The target was a type II toxin-antitoxin system RelE/ParE family toxin from an unclassified Rhizobium.

Target sequence: MNVSFTPQATADLSEIHSYIREFDPSAADRILSRIRQVIEIFENFPLLGREGSINGTREFAISGLPYTIVYRIISAVDLDILTIVHQRKLYPPQQD

Starting minibinder: MSFLFSPRNRRIQRRVLKKILAEAKKKGKSPSFISKVEILLDFADNNLETEEEFENLVQAVQQLAEDLGWKDDEDLPDEFQPFIFEAIKNQ

In silico complex, binder last:
Amino acid sequence: MNVSFTPQATADLSEIHSYIREFDPSAADRILSRIRQVIEIFENFPLLGREGSINGTREFAISGLPYTIVYRIISAVDLDILTIVHQRKLYPPQQD
Amino acid sequence: MSFLFSPRNRRIQRRVLKKILAEAKKKGKSPSFISKVEILLDFADNNLETEEEFENLVQAVQQLAEDLGWKDDEDLPDEFQPFIFEAIKNQ
């Protein structure tokens, strides 16, 4: 799978980095590295996440972090990371 | 299919992932491979919420075992046999 980031997902990563950097700059870098490492899983296991609350999306909650990756399989070879959201800000329905 | 999400089946996946992790470290597998195994182990421990997620985890674990070189019954430890058979049976 080719994994691409939407502008929203890129902005979300920057926002997460900036927020954490205010408290601990080295932690900000480590957390972004971990988020990127988790996203690399979808190159091999694009179906690992659950079906999302929005039709055509999938969601993967990152263990040990309060973040969920929202993504979409576009084709047999292409996948987009749509957004990376804080779990406490995900109070829209996540149930099917 | 529904009993695949049982505590026993989750425990089996954790055991298999821990053994894959240990063997991957001994074989000097890439940091990317090690990271994938560690992330799946954390997911299995902490974040399984649905039967679909568990079924997808089982397939991912099988793929990692194959990438490690555990392809056939001859190459697999006996404790992996029920895991492989269970995953195939439910596809």

All structures and effects on binding described here came from computation, not experiment.

The first mutant changed the binder by L40F, E49L and T50L. Leu40 had rested against target Leu48, Glu49 had formed a salt bridge with target Arg50, and Thr50 had no regular partner. It ranked lower than the starting sequence and could not be placed reliably on the target. Crowding by the larger ring or loss of the charge pair may have contributed.

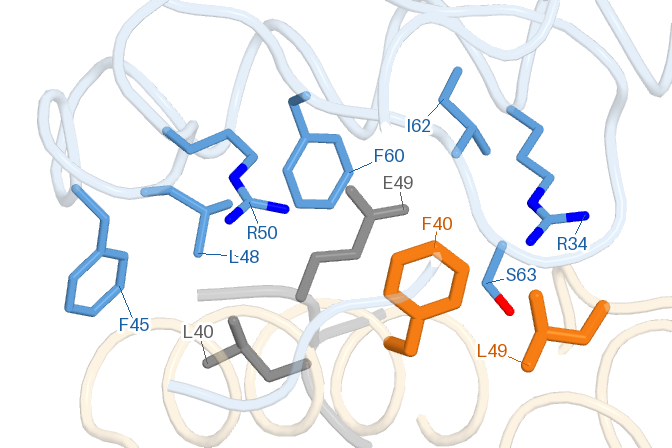
L40F and E49L near target Leu48 and Arg50, with old side chains gray, new ones orange and target residues blue. Dashes in these pictures mark polar contacts in a single prediction; only those that persist from model to model count as bonds in the text.

Next came E53Q and Q59L in binder helix 3, where Glu53 lay against target Arg50 and Gln59 made no lasting contact. This pair ranked higher and became the parent sequence. Gln53 touched target Gly49 and Arg50 and hydrogen-bonded to the backbone of target Leu48, while Leu59 found no steady partner. An amide can donate a hydrogen bond where a carboxylate cannot, a plausible source of the gain, though neither change was tested alone.

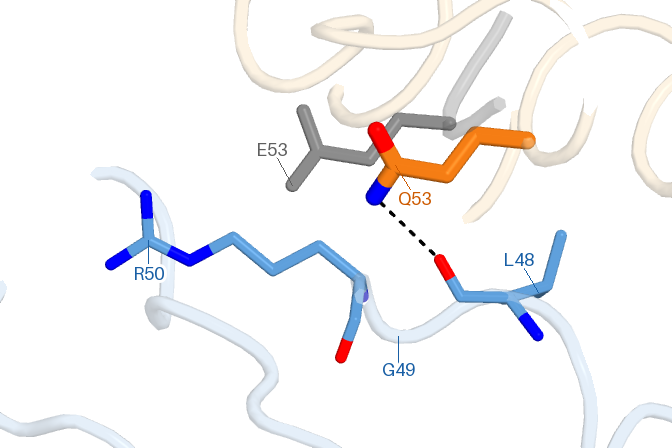
E53Q beside target Leu48, Gly49 and Arg50.

F43Y, N47L and A60N altered three contacts: Phe43 with target Leu48 and Phe60, Asn47 with the backbone of target Ala61, and Ala60 with target Phe45. The combination was computed to be strongly unfavorable, and no dependable complex emerged. It probably mismatched the surface, adding polar groups at hydrophobic spots while removing a hydrogen bond.

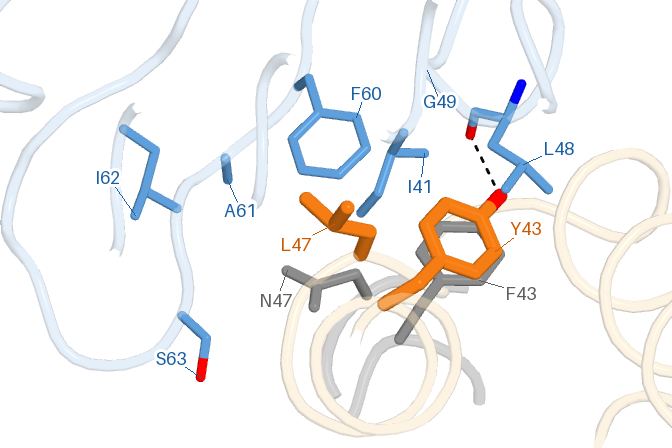
F43Y and N47L near target Leu48, Phe60 and Ala61.

Another mutant combined S35G, N47Q and Q63F. Ser35 had grazed target Gln37, Asn47 had bonded to the backbone of target Ala61, and Gln63 had leaned on target Phe45. Far superior by the score, it became the parent sequence. Gln47 kept the bond and also packed against Ala61, Phe63 met Phe45, and Gly35 lightly touched target Arg34 and Gln37. Binder Ser32 and Lys36 engaged target Glu40, while links to target Asn44 (from Lys36) and Arg34 (from Asp42) disappeared. Aromatic packing and the longer amide may both have helped.

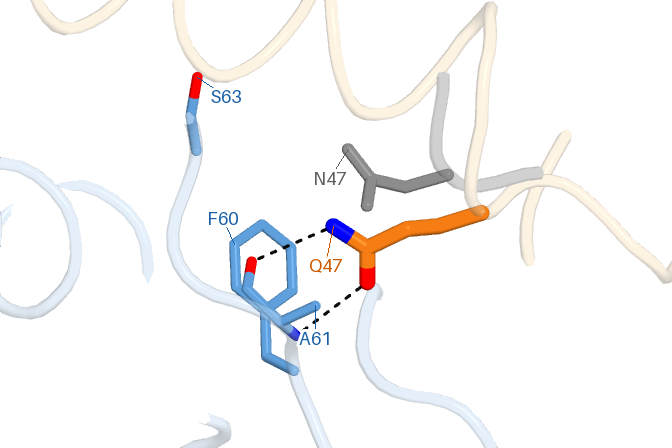
N47Q beside target Phe60, Ala61 and Ser63.

S32G, I39N and Q53E followed. Ser32 and Gln53 had hydrogen-bonded to target Glu40 and the Leu48 backbone, respectively, and Ile39 in helix 2 had nestled among target Arg34, Gln37, Val38, Ile41 and Phe60. The mutant ranked far lower, with its position on the target uncertain. Making a central hydrophobic residue polar while giving up hydrogen bonds was the likely cost.

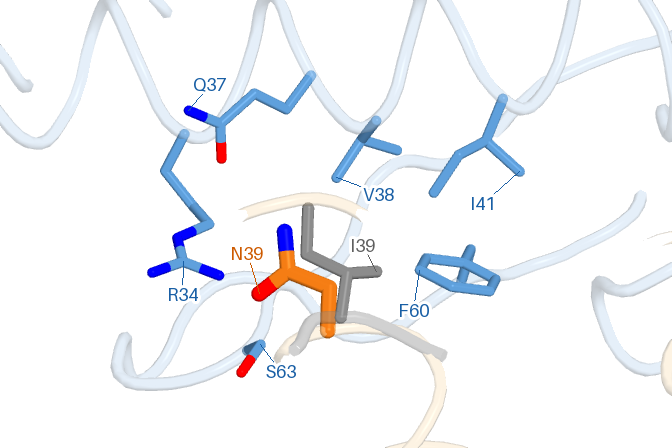
I39N overlaid on the parent's pose, among target Val38, Ile41 and Phe60.

E38Y, I39L and E49R revisited that Ile39 site and replaced the glutamates paired with target Arg34 and Arg50. The result was far inferior by the score. Tyr38 only brushed target Ser63, Arg49 had no stable partner, and Leu39 kept most neighbors but exchanged target Phe60 for Ser63. Lost salt bridges, the different branching of leucine, or both could account for the drop.

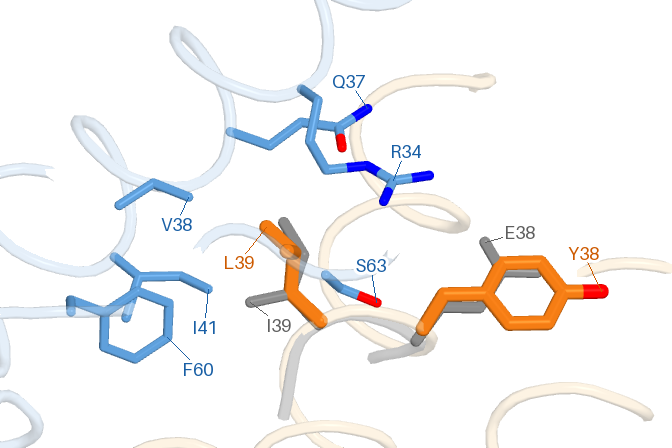
I39L and E38Y near target Arg34, Phe60 and Ser63.

With I39E, E52D and F63R, the changes fell on Ile39 in its hydrophobic patch, Glu52 opposite target Arg58, and Phe63 against target Phe45. They were computed to be highly unfavorable and gave no trustworthy binding geometry. Charges are costly to strip of water, which probably made Glu39 and Arg63 poor fits here.

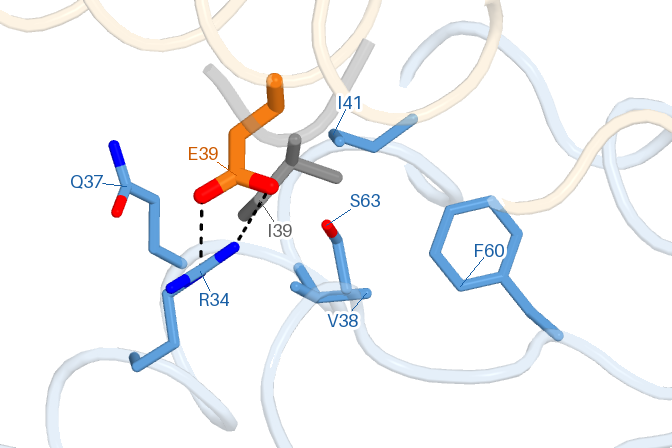
I39E among target Arg34, Val38, Ile41 and Phe60.

L59M and Q91E replaced Leu59, which by now touched target Phe45, and the terminal Gln91, which had no consistent contact. The ranking was essentially unchanged, so the parent sequence stayed. Met59 also lay against Phe45, suggesting that either nonpolar side chain could serve.

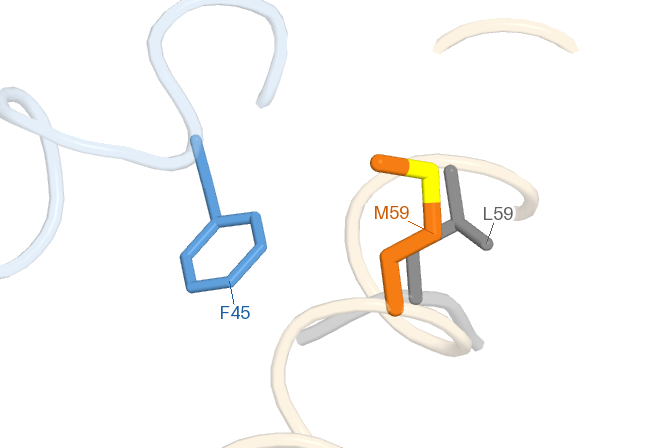
L59M beside target Phe45.

G35S and A60L enlarged two small residues: Gly35, close to target Arg34 and Gln37, and Ala60, on target Phe45. This mutant ranked much lower. Ser35 still grazed Gln37 and Leu60 still met Phe45, but binder Leu59 lost its Phe45 contact and Glu38 its salt bridge to Arg34. The added bulk may have shifted the helices on the target.

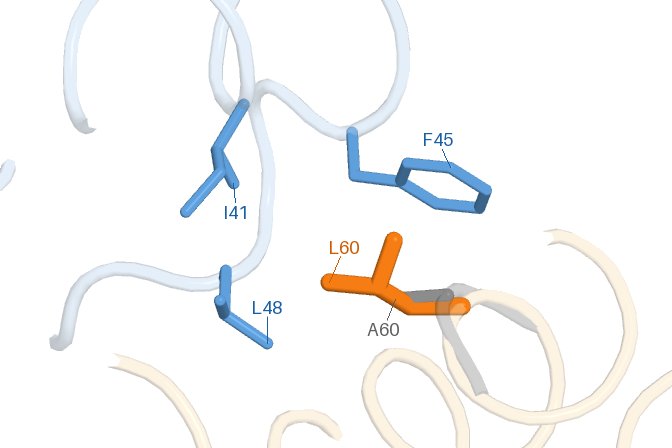
A60L near target Ile41, Phe45 and Leu48.

Q47L, Q53M and A60V replaced the glutamines bonded to the target backbone at Ala61 and Leu48, along with the alanine on target Phe45. By the score, the set was greatly inferior, and it yielded no convincing docked arrangement. Leucine and methionine cannot reproduce those amide hydrogen bonds, and branched valine may have been cramped.

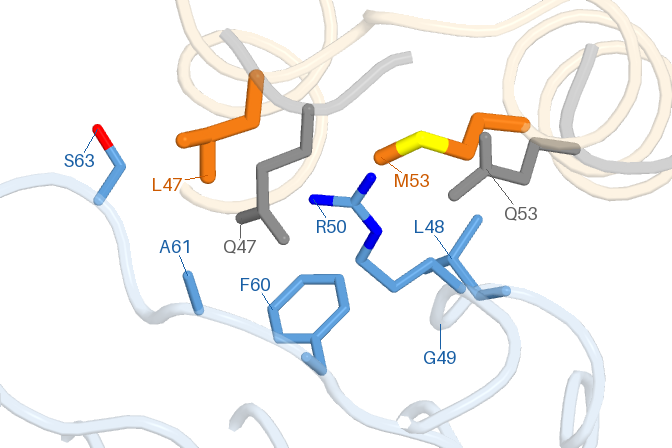
Q47L and Q53M near target Ala61 and Leu48.

I39K and F43H changed neighbors on helix 2 that both touched target Phe60, with Ile39 also on target Val38 and Ile41, and Phe43 on target Leu48. The pair was computed to be very unfavorable. The binder's placement became unreliable, consistent with this patch preferring hydrophobic partners to charged or polar ones.

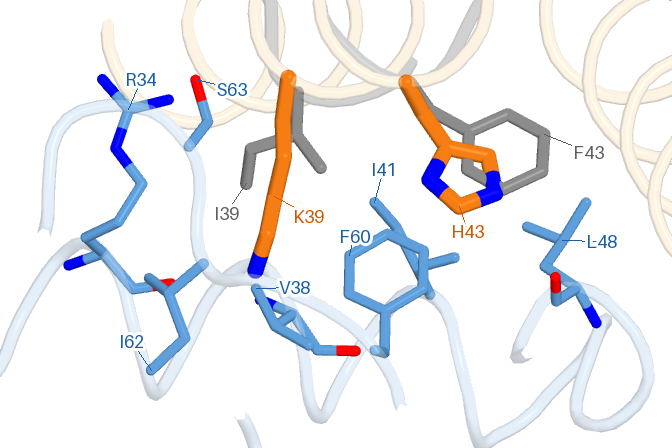
I39K and F43H overlaid on the parent's pose, near target Val38, Ile41, Leu48 and Phe60.

E49R, E52Q and F63W altered the salt bridges to target Arg50 and Arg58 and the ring on target Phe45. The mutant ranked about level with the parent sequence and was not kept. Arg49 had no steady contact, Gln52 hydrogen-bonded to Arg58 and touched target Leu47, and Trp63 covered target Ile41 as well as Phe45. Either those salt bridges mattered little or the new contacts offset their loss.

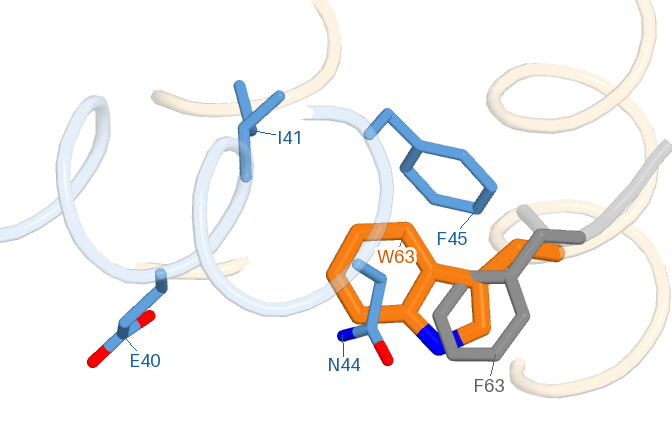
F63W beside target Ile41 and Phe45.

F43A and E52L removed the ring lying on target Leu48 and Phe60 and the charge paired with target Arg58. Together they ranked lower. Ala43 reached only Phe60, and Leu52 settled against target Leu47. Alanine presumably left the hydrophobic patch underfilled, although the missing salt bridge could also have counted.

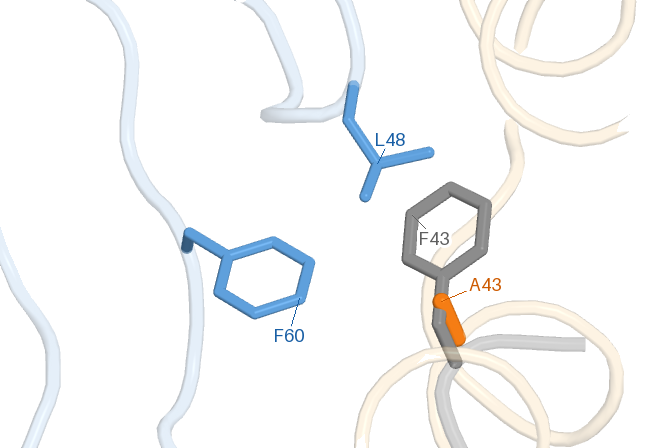
F43A beside target Leu48 and Phe60.

E52R, N56R and F63M all lay in helix 3, where Glu52 had paired with target Arg58, Asn56 had touched target Leu47 and Leu48, and Phe63 had met target Phe45. This mutant proved far inferior by the score. Arg52 sat near the like-charged Arg58, Arg56 kept only Leu47, and Met63 stayed on Phe45. Helix 2 also lost its salt bridges to target Arg34 and Glu40, so repulsion and poorer packing may have disturbed the wider interface.

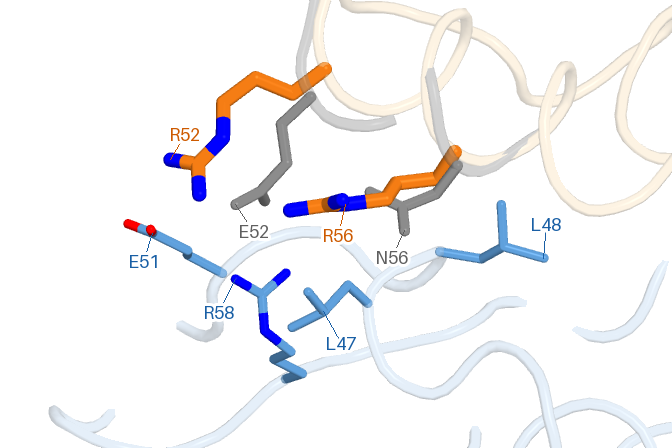
N56R and E52R near target Leu47, Leu48, Glu51 and Arg58.

S32N, N56H and F83L changed Ser32, bonded to target Glu40, Asn56, against target Leu47 and Leu48, and Phe83 in helix 4, which had no regular target contact. The changes were computed to be favorable and were carried into the parent sequence. Asn32 and His56 kept the same partners, Leu83 gained none, and binder Leu59 left target Phe45. The histidine ring might cover the leucines better, but the contacts did not explain the gain.

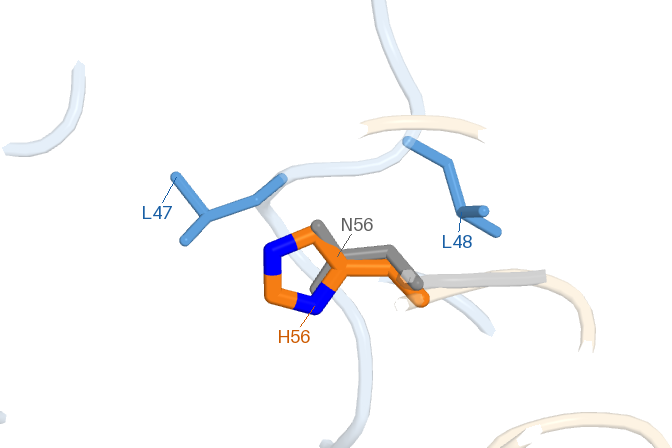
N56H beside target Leu47 and Leu48.

Among the residues changed by Q13L, D42G and F80V, only Asp42 had consistently touched the target, at Ser63. The mutant ranked lower. Gly42 scarcely reached Ser63, and Leu13 and Val80 remained unengaged. Glycine may have loosened helix 2, though the other changes could have affected the fold too.

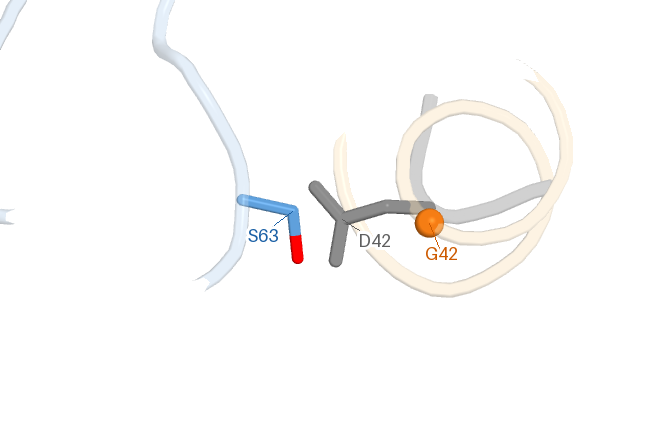
D42G beside target Ser63.

The best design overall carried S32N, G at position 35 from S35G, N47Q, E53Q, N56H, Q59L, Q63F and F83L. It ranked far higher than the start, with a confidently predicted interface.

Final sequence: MSFLFSPRNRRIQRRVLKKILAEAKKKGKSPNFIGKVEILLDFADNQLETEEQFEHLVLAVQFLAEDLGWKDDEDLPDEFQPLIFEAIKNQ

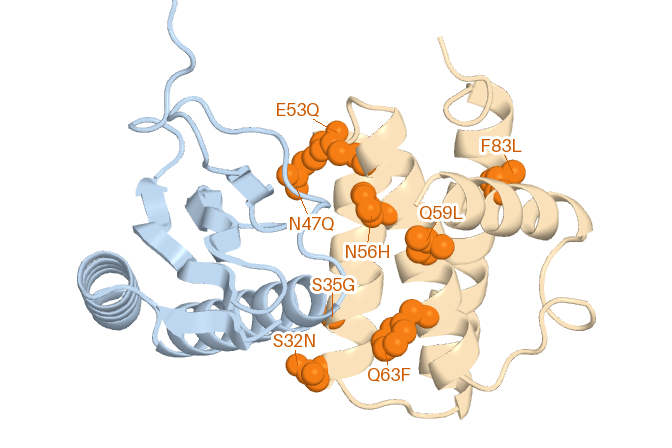
The final complex, with the target pale blue, the binder pale orange and side chains that differ from the start as orange spheres.

The predictions favored a hydrophobic center on binder helices 2 and 3, although changes always came in groups, so individual roles remain inferences. Ile39 fitted against target Val38, Ile41 and Phe60, and Phe43 covered target Leu48 and Phe60. Target Phe45 was best served by a small Ala60 and an aromatic residue at binder position 63, and target Leu47 and Leu48 by His56.

Around that center, the predictions favored amides at binder positions 47 and 53 to bond with the target backbone, Asn32 and Lys36 facing target Glu40, and Glu38 and a compact Gly35 facing target Arg34. They disfavored mutants with polar or charged residues at binder positions 39 and 43, extra bulk at 60, nonpolar replacements for the backbone-binding amides, or a positive charge beside target Arg58.